Student: The target is a metallopeptidase family protein from Bacillota.

Target sequence: MTFDAFADAADQLAEQIPPELLEGLNGGIQVSREERRNPGDPPDVRILGEYVTDPYLGAQILLYHGSFRRLFATEPEEVWLEELATTLRHELRHHMENRAGLEDLDREDVEELRRLWEEWVEASGGEA

Starting binder: GEEELKILQAKAKAMYAKVDPKRLKKQGKRTITVFKLELAKLIKLLNDDDDSDADKKKRQIAYLTKSIAILTIYLEQLFKVLAEKAAAQ

Modelled complex:
């Protein structure tokens, strides 16, 4: 997929997310042209997405088109879209886990977020 | 105060300086939707007038403050795009 097609697909997936799940994700869901790897990772391992936090600026999700190109260049668009959705769910789970770890969230708030999460996961990738 | 807001805005600007101008409209729309939800929750908390909600109010205000900083960055980048188009005519 081209970068523009990848970015459009990411925006379409992001539009399906219940807004309550995006609270505190102030930087939103961004796409990057970058190819990302951790120092010391095996040569064939790449970072597809990242959840980045800052105590003063909030949080954002980054989706790395360059890493997708490295790993999925020869794959059909269907495979790219499935992996993009999986990556986005993975990074949003980190955001949910970070919010649930805050001591000032009560049990009712955590249970509501969990229900919304489960509903969105089923709707976005809940094929039997 | 005002100095702290400027520092927050400068850090946010550096963090989000790589936002693709083609995506500013969609990113701004999503941020506005989240901001509206965050504001509605704060209004609800204020109407309940319950001191036990102080930490929830503080968190909600922090979310709103950060969302405003991001929207300001998106608006500034949009004005740059408009100014560049006007200069190119």
């Amino acid at each position: 997929m081209t970068f523009d097609a990848f970015a459009d697909a990411a925006d379409q997936l992001a539009e399906q997310i219940p807004p309550e799940l995006l609270e505190g994700l102030n930087g939103g869901i961004q796409v990057s042209r970058e190819e990302r790897r951790n120092p010391g990772d095996p040569p064939d391992v790449r970072i597809l997405g990242e959840y980045v936090t800052d105590p003063y600026l909030g949080a954002q999700i980054l989706l790395y088109h360059g890493s997708f190109r490295r790993l999925f260049a020869t794959e059909p668009e269907e495979v790219w879209l499935e992996e993009l959705a999986t990556t986005l769910r993975h990074e949003l789970r980190h955001h949910m886990e970070n919010r649930a770890g805050l001591e000032d969230l009560d049990r009712e708030d955590v249970e509501e977020l969990r229900r919304l999460w489960e509903e969105w996961v089923e709707a976005s990738g809940g094929e039997a | 105060g005002e100095e702290e807001l400027k520092i927050l805005q400068a850090k946010a600007k550096a963090m989000y300086a790589k936002v693709d101008p083609k995506r500013l409209k969609k990113q701004g729309k999503r941020t506005i939707t989240v901001f509206k939800l965050e504001l509605a929750k704060l209004i609800k908390l204020l109407n309940d007038d319950d001191d036990s909600d102080a930490d929830k109010k503080k968190r909600q205000i922090a979310y709103l403050t950060k969302s405003i900083a991001i929207l300001t960055i998106y608006l500034e980048q949009l004005f740059k795009v408009l100014a560049e188009k006007a200069a190119a005519q």

Tutor: Every structure and outcome here is computed, with predictions judged at the binding interface rather than measured.

Student: What does Gln27Thr + Ser67Gln do?

Tutor: Predicted binding is much weaker. Binder Gln27 hydrogen-bonds to target Gln30 and the Ile29 backbone, and binder Ser67 to target Asn26. The variant has no reliable placement, perhaps because threonine is too short or glutamine too long for those bonds.

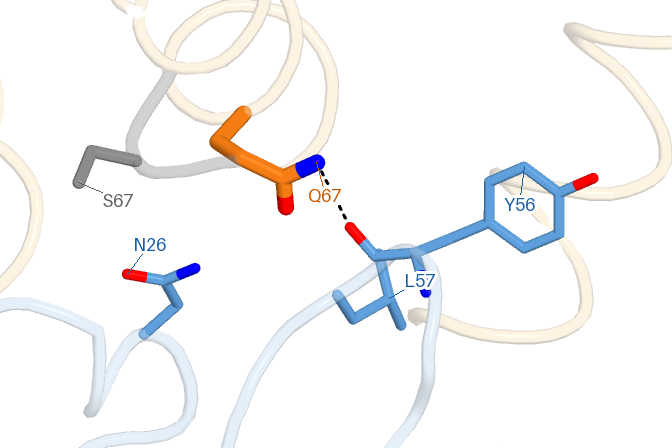
Ser67Gln near target Asn26, Tyr56 and Leu57, with the old side chain gray, the new one orange and target residues blue. Here and below, any dashes link polar atoms that lie close in one sampled model; the text follows the consensus of the predictions, so the two can differ.

Student: And Lys11Tyr + Val34Leu + Arg59Glu?

Tutor: It is a far poorer predicted binder, with no dependable pose. Binder Lys11 starts without a steady partner, Val34 rests on target Leu22, and Arg59 forms a salt bridge with target Asp104. Glutamate could repel that aspartate, though no mutation is isolated.

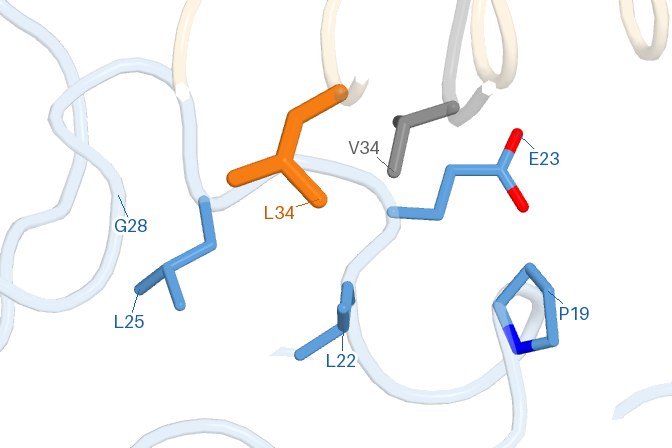
Val34Leu near target Pro19, Leu22 and Glu23.

Student: What about Leu37Met + Glu38Gln?

Tutor: Predicted binding is much stronger, making this the current lead. Both positions, on the binder's second helix, keep their partners: Met37 lies across target Pro19, Glu20 and Glu23, and Gln38 against Glu23. Glutamine removes a negative charge beside an acid, and flexible methionine may fit better. The binder also repositions, so the credit is uncertain.

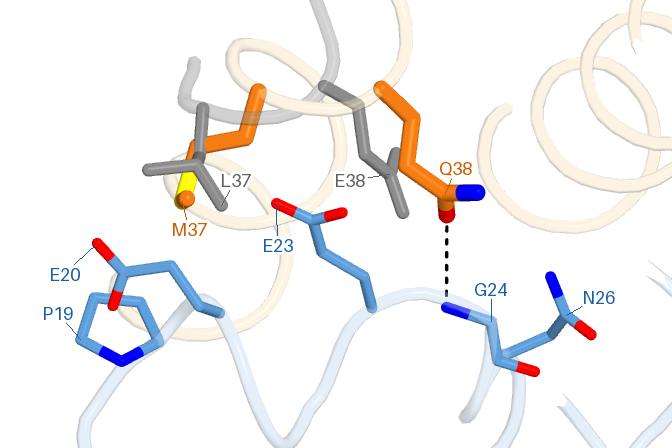
Leu37Met + Glu38Gln near target Pro19, Glu20 and Glu23.

Student: How does Glu4Arg + Lys11Trp + Gln60Phe fare?

Tutor: Much weaker binding is predicted. In the current lead, Glu4 and Lys11 touch target Tyr56 and Leu57, respectively, and binder Gln60 hydrogen-bonds to the target's Glu103 backbone. Phenylalanine cannot make that bond, but with the variant's placement uncertain, so is the cause.

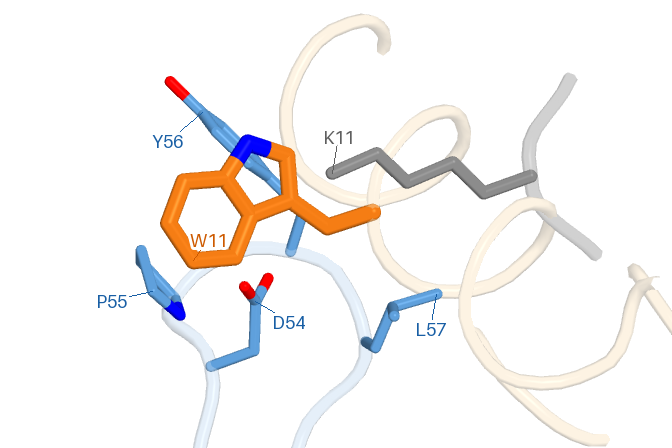
Lys11Trp, overlaid on the earlier pose, near target Asp54, Tyr56 and Leu57.

Student: And Lys11Trp + Met15His?

Tutor: This is a much poorer predicted binder, without a trustworthy pose. Rigid rings replace flexible first-helix side chains that touch target Leu57 and Gln30. Both variants with tryptophan at 11 suffer, suggesting it fits badly, though it never appears alone.

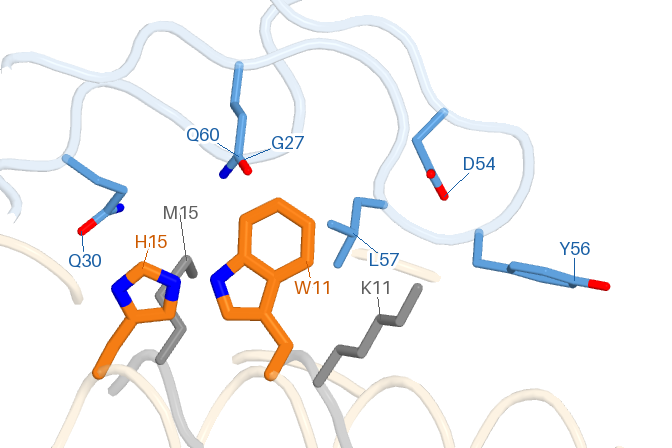
Lys11Trp + Met15His, overlaid on the earlier pose, near target Gln30, Tyr56 and Leu57.

Student: What happens with Met15Tyr + Thr33Asp?

Tutor: Predicted binding is far weaker, and no clear arrangement emerges. Binder Met15 leans on target Gln30, and Thr33 on target Pro19. Tyrosine may be too bulky, or charged aspartate may suit the nonpolar proline ring poorly.

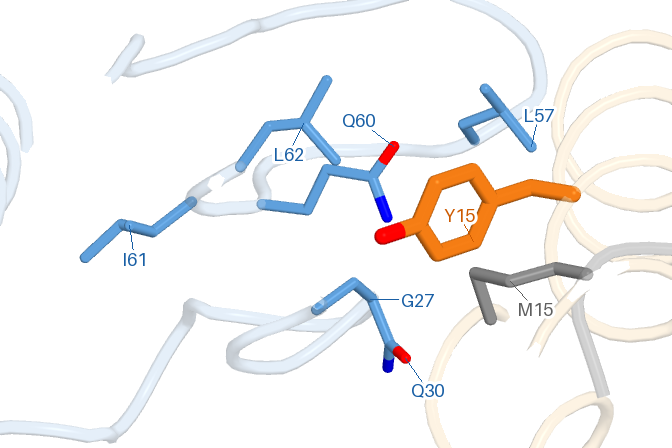
Met15Tyr, overlaid on the earlier pose, near target Gly27, Gln30 and Leu57.

Student: What about Pro21Ser + Tyr74Leu?

Tutor: It is a better predicted binder and becomes the current lead. Binder position 21 has no steady target contact either way. Tyr74, on the third helix, covers target Asn26, Gly27 and Leu57 and hydrogen-bonds to the Leu57 backbone, while leucine keeps only Asn26. Binder Lys11 gains a salt bridge with target Asp54, but the contacts don't clearly explain the improvement.

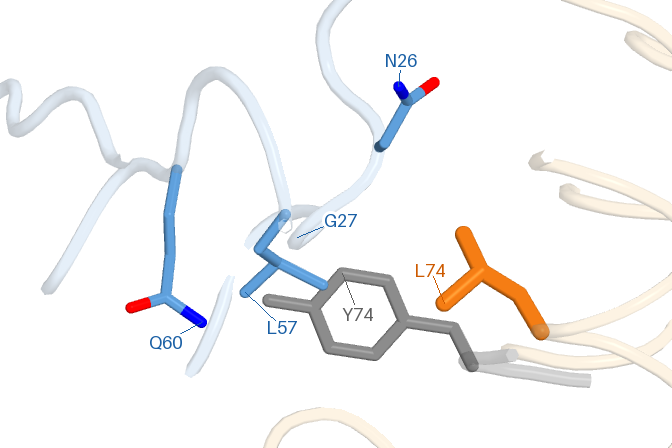
Tyr74Leu near target Asn26, Gly27 and Leu57.

Student: And Glu4Ala + Met15Lys + Arg23Met?

Tutor: Binding is predicted to be much weaker. Ala4 hardly reaches target Tyr56, and Lys15 trades contact with target Leu57 for a hydrogen bond to target Gln60. Met23 still touches target Ala7 but loses arginine's salt bridges to Asp4 and Asp8, plausibly a major cost.

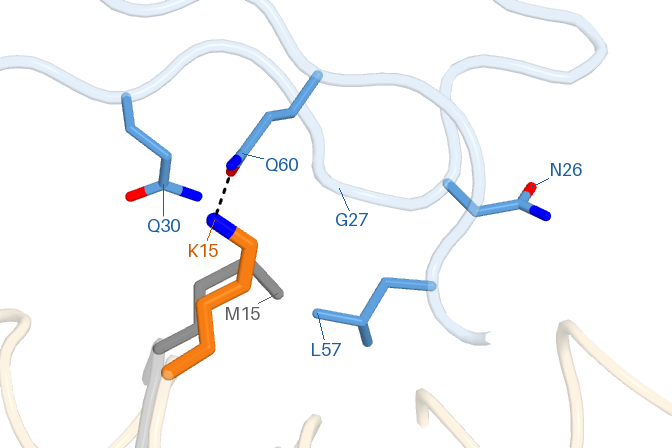
Met15Lys near target Gly27, Gln30, Leu57 and Gln60.

Student: How does Gln27Met + Tyr63Val do?

Tutor: It makes a poorer predicted binder. Met27 touches target Gln30 without glutamine's hydrogen bond. Val63 gives up tyrosine's bond to target Glu23 and meets Asp104 instead, while binder Arg59 loses its salt bridge there. Nonpolar side chains seem poor substitutes against these polar partners.

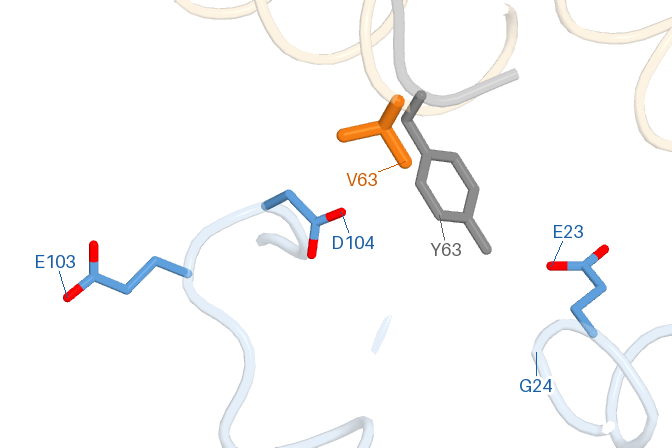
Tyr63Val near target Glu23, Glu103 and Asp104.

Student: What about Ile7Glu + Met15Glu + Gln38Ser?

Tutor: Predicted binding is much weaker. Binder Ile7 lets go of target Tyr56, position 15 of Gly27, Gln30 and Leu57, and position 38 of Glu23. The binder moves, and no new side chain finds a steady partner. Extra acids probably suit this acidic target badly.

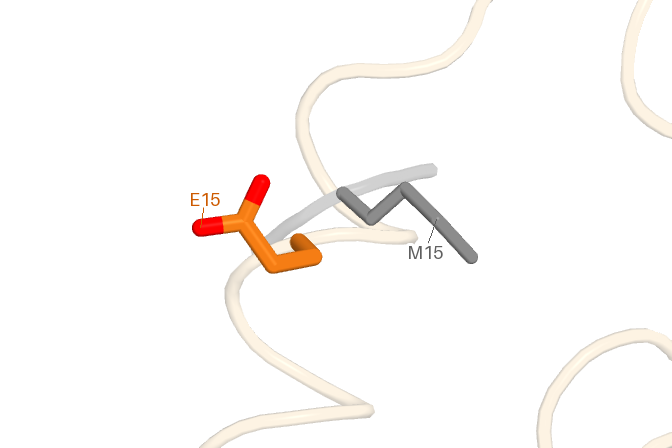
Met15Glu, with the old binder overlaid on the new pose and no target residue near enough to draw.

Student: And Lys11Tyr + Val34Met?

Tutor: The result is a far poorer predicted binder. Tyr11 hydrogen-bonds to target Gln60 but cannot keep lysine's salt bridge with Asp54. Met34 leaves target Leu22 for Ala14 and Glu15 as the binder slides. Both variants enlarging Val34 fare badly, hinting at limited room, but both also carry Tyr11.

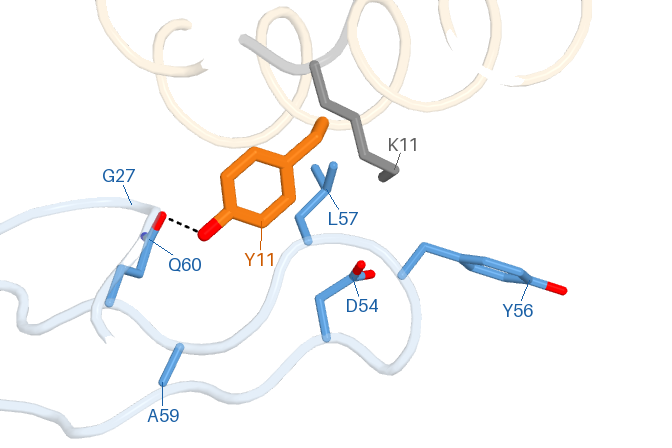
Lys11Tyr near target Asp54, Tyr56, Leu57 and Gln60.

Student: What does Glu4Gly + Arg23Lys do?

Tutor: Weaker binding is predicted. Gly4 only grazes target Tyr56. Lys23 keeps the salt bridge to target Asp8 but loses the salt bridge and backbone hydrogen bond to Asp4. Arginine's broad charged group may span both acids better, although glycine could also loosen the first helix.

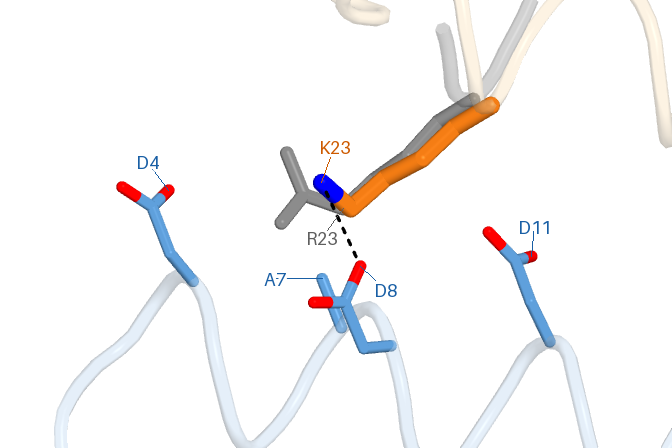
Arg23Lys near target Asp4, Ala7, Asp8 and Asp11.

Student: How about Glu4Lys + Leu8Ala + Leu74Tyr?

Tutor: Predicted binding is stronger, so this becomes the current lead. Lys4 stays against target Tyr56, with a charge that may better suit an acidic target, and Ala8 keeps Leu57 but loses Tyr56. Tyr74 regains target Gly27 and Leu57, including the backbone hydrogen bond. Since swaps in both directions at 74 accompany gains, tyrosine cannot simply take the credit.

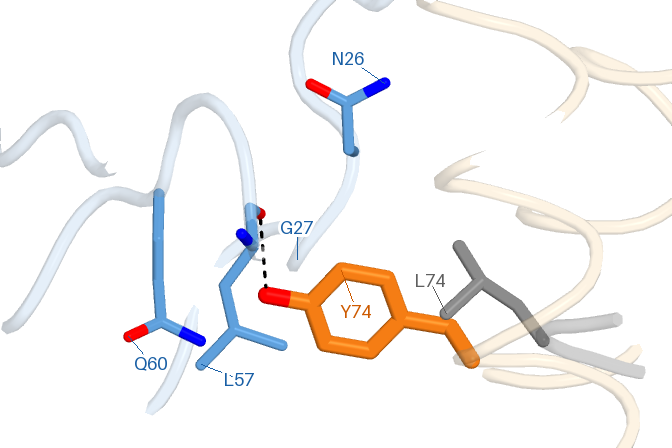
Leu74Tyr near target Asn26, Gly27 and Leu57.

Student: And Lys4Arg + Tyr74Phe?

Tutor: It is a much poorer predicted binder, with no convincing placement. Phenylalanine cannot hydrogen-bond to target Leu57, but neither can leucine, which is tolerated earlier. Arginine at 4, where lysine touches target Tyr56, also appears in another unplaced variant, so it is suspect too.

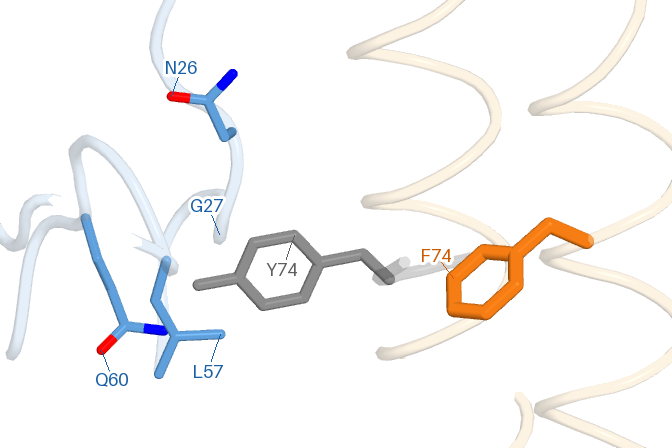
Tyr74Phe, overlaid on the earlier pose, near target Asn26, Gly27 and Leu57.

Student: What happens with Met37Lys + Tyr63Phe?

Tutor: Predicted binding is far weaker, and the pose becomes unreliable. Binder Met37 covers target Pro19, Glu20 and Glu23, while Tyr63 now lies against target Leu102 and Glu103. Despite the nearby acids, position 37 may need a nonpolar side chain, or the lost hydroxyl may matter.

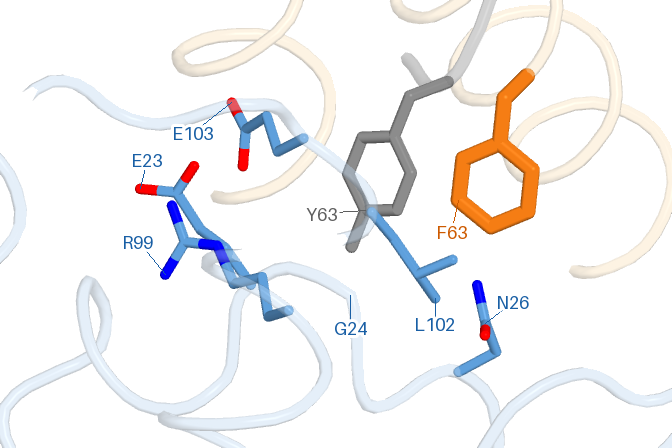
Tyr63Phe, overlaid on the earlier pose, near target Glu23, Leu102 and Glu103.

Student: And Tyr63Phe + Lys66Phe?

Tutor: Much weaker binding is predicted, again without a credible pose. Binder Lys66 only brushes target Pro55, so little direct contact is at stake there. The recurring Tyr63Phe is suspect, but tyrosine makes no hydrogen bond to the target in the current lead, so the contacts leave this unexplained.

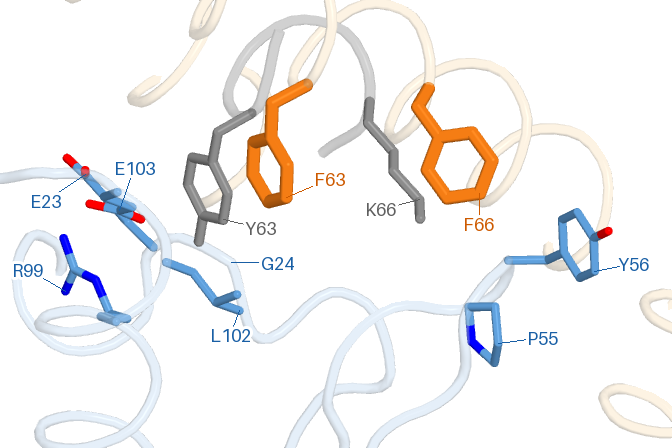
Tyr63Phe + Lys66Phe near target Pro55, Leu102 and Glu103.

Student: What about Met15Gln + Met37Leu + Leu71Asn?

Tutor: Predicted binding is about the same, and the current lead stays. Gln15 keeps target Gln30 and adds a hydrogen bond to target Gln60. Leu37 covers the same residues as methionine, and Asn71 hydrogen-bonds to target Asn26, which leucine merely touches. These swaps seem tolerated, though their effects could cancel.

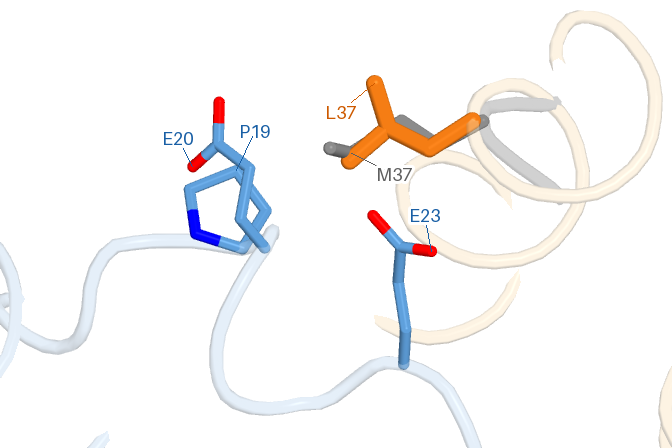
Met37Leu near target Pro19, Glu20 and Glu23.

Student: Which design is best overall?

Tutor: The one carrying Glu4Lys + Leu8Ala + Pro21Ser + Leu37Met + Glu38Gln, with Tyr74 restored. It is a much better predicted binder than the start, and its interface is modelled with confidence.

Final binder: GEEKLKIAQAKAKAMYAKVDSKRLKKQGKRTITVFKMQLAKLIKLLNDDDDSDADKKKRQIAYLTKSIAILTIYLEQLFKVLAEKAAAQ

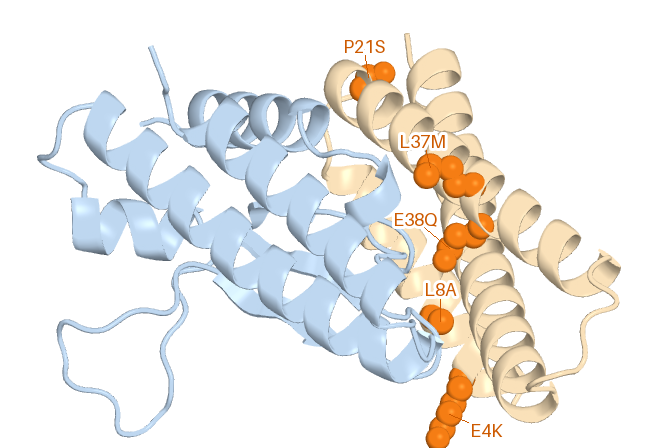
The whole final complex, with the target pale blue, the binder pale orange and side chains that differ from the start as orange spheres.

Student: What does this target want from a binder?

Tutor: The predictions favor positive side chains facing its acids: binder Arg23 at target Asp4 and Asp8, Lys26 and Arg30 at Asp11, Lys41 at Glu23 and Glu103, and Lys56 and Arg59 at Asp106 and Asp104, respectively. Beside target Glu23, they favor neutral glutamine at binder position 38.

Along target Pro19 and Leu22, they favor compact Thr33 and Val34 in the binder, with methionine or leucine at 37. Binder Gln27, Gln60 and Ser67 supply hydrogen bonds to target Gln30, the Glu103 and Asp104 backbone, and Asn26, respectively. Around target Asn26, Tyr56 and Leu57, the favored binder residues are Lys4, Ala8, Lys11, Ile70 and tyrosine or leucine at 74. Nearby position 15 takes methionine or glutamine, while Tyr63 is best kept against target Leu102 and Glu103.

The predictions argue against added acids, rings at binder positions 11 and 15, arginine at 4, larger residues at 34, and replacing Arg23, Gln27 or Tyr63. Because every variant combines mutations, each single-position preference remains an inference.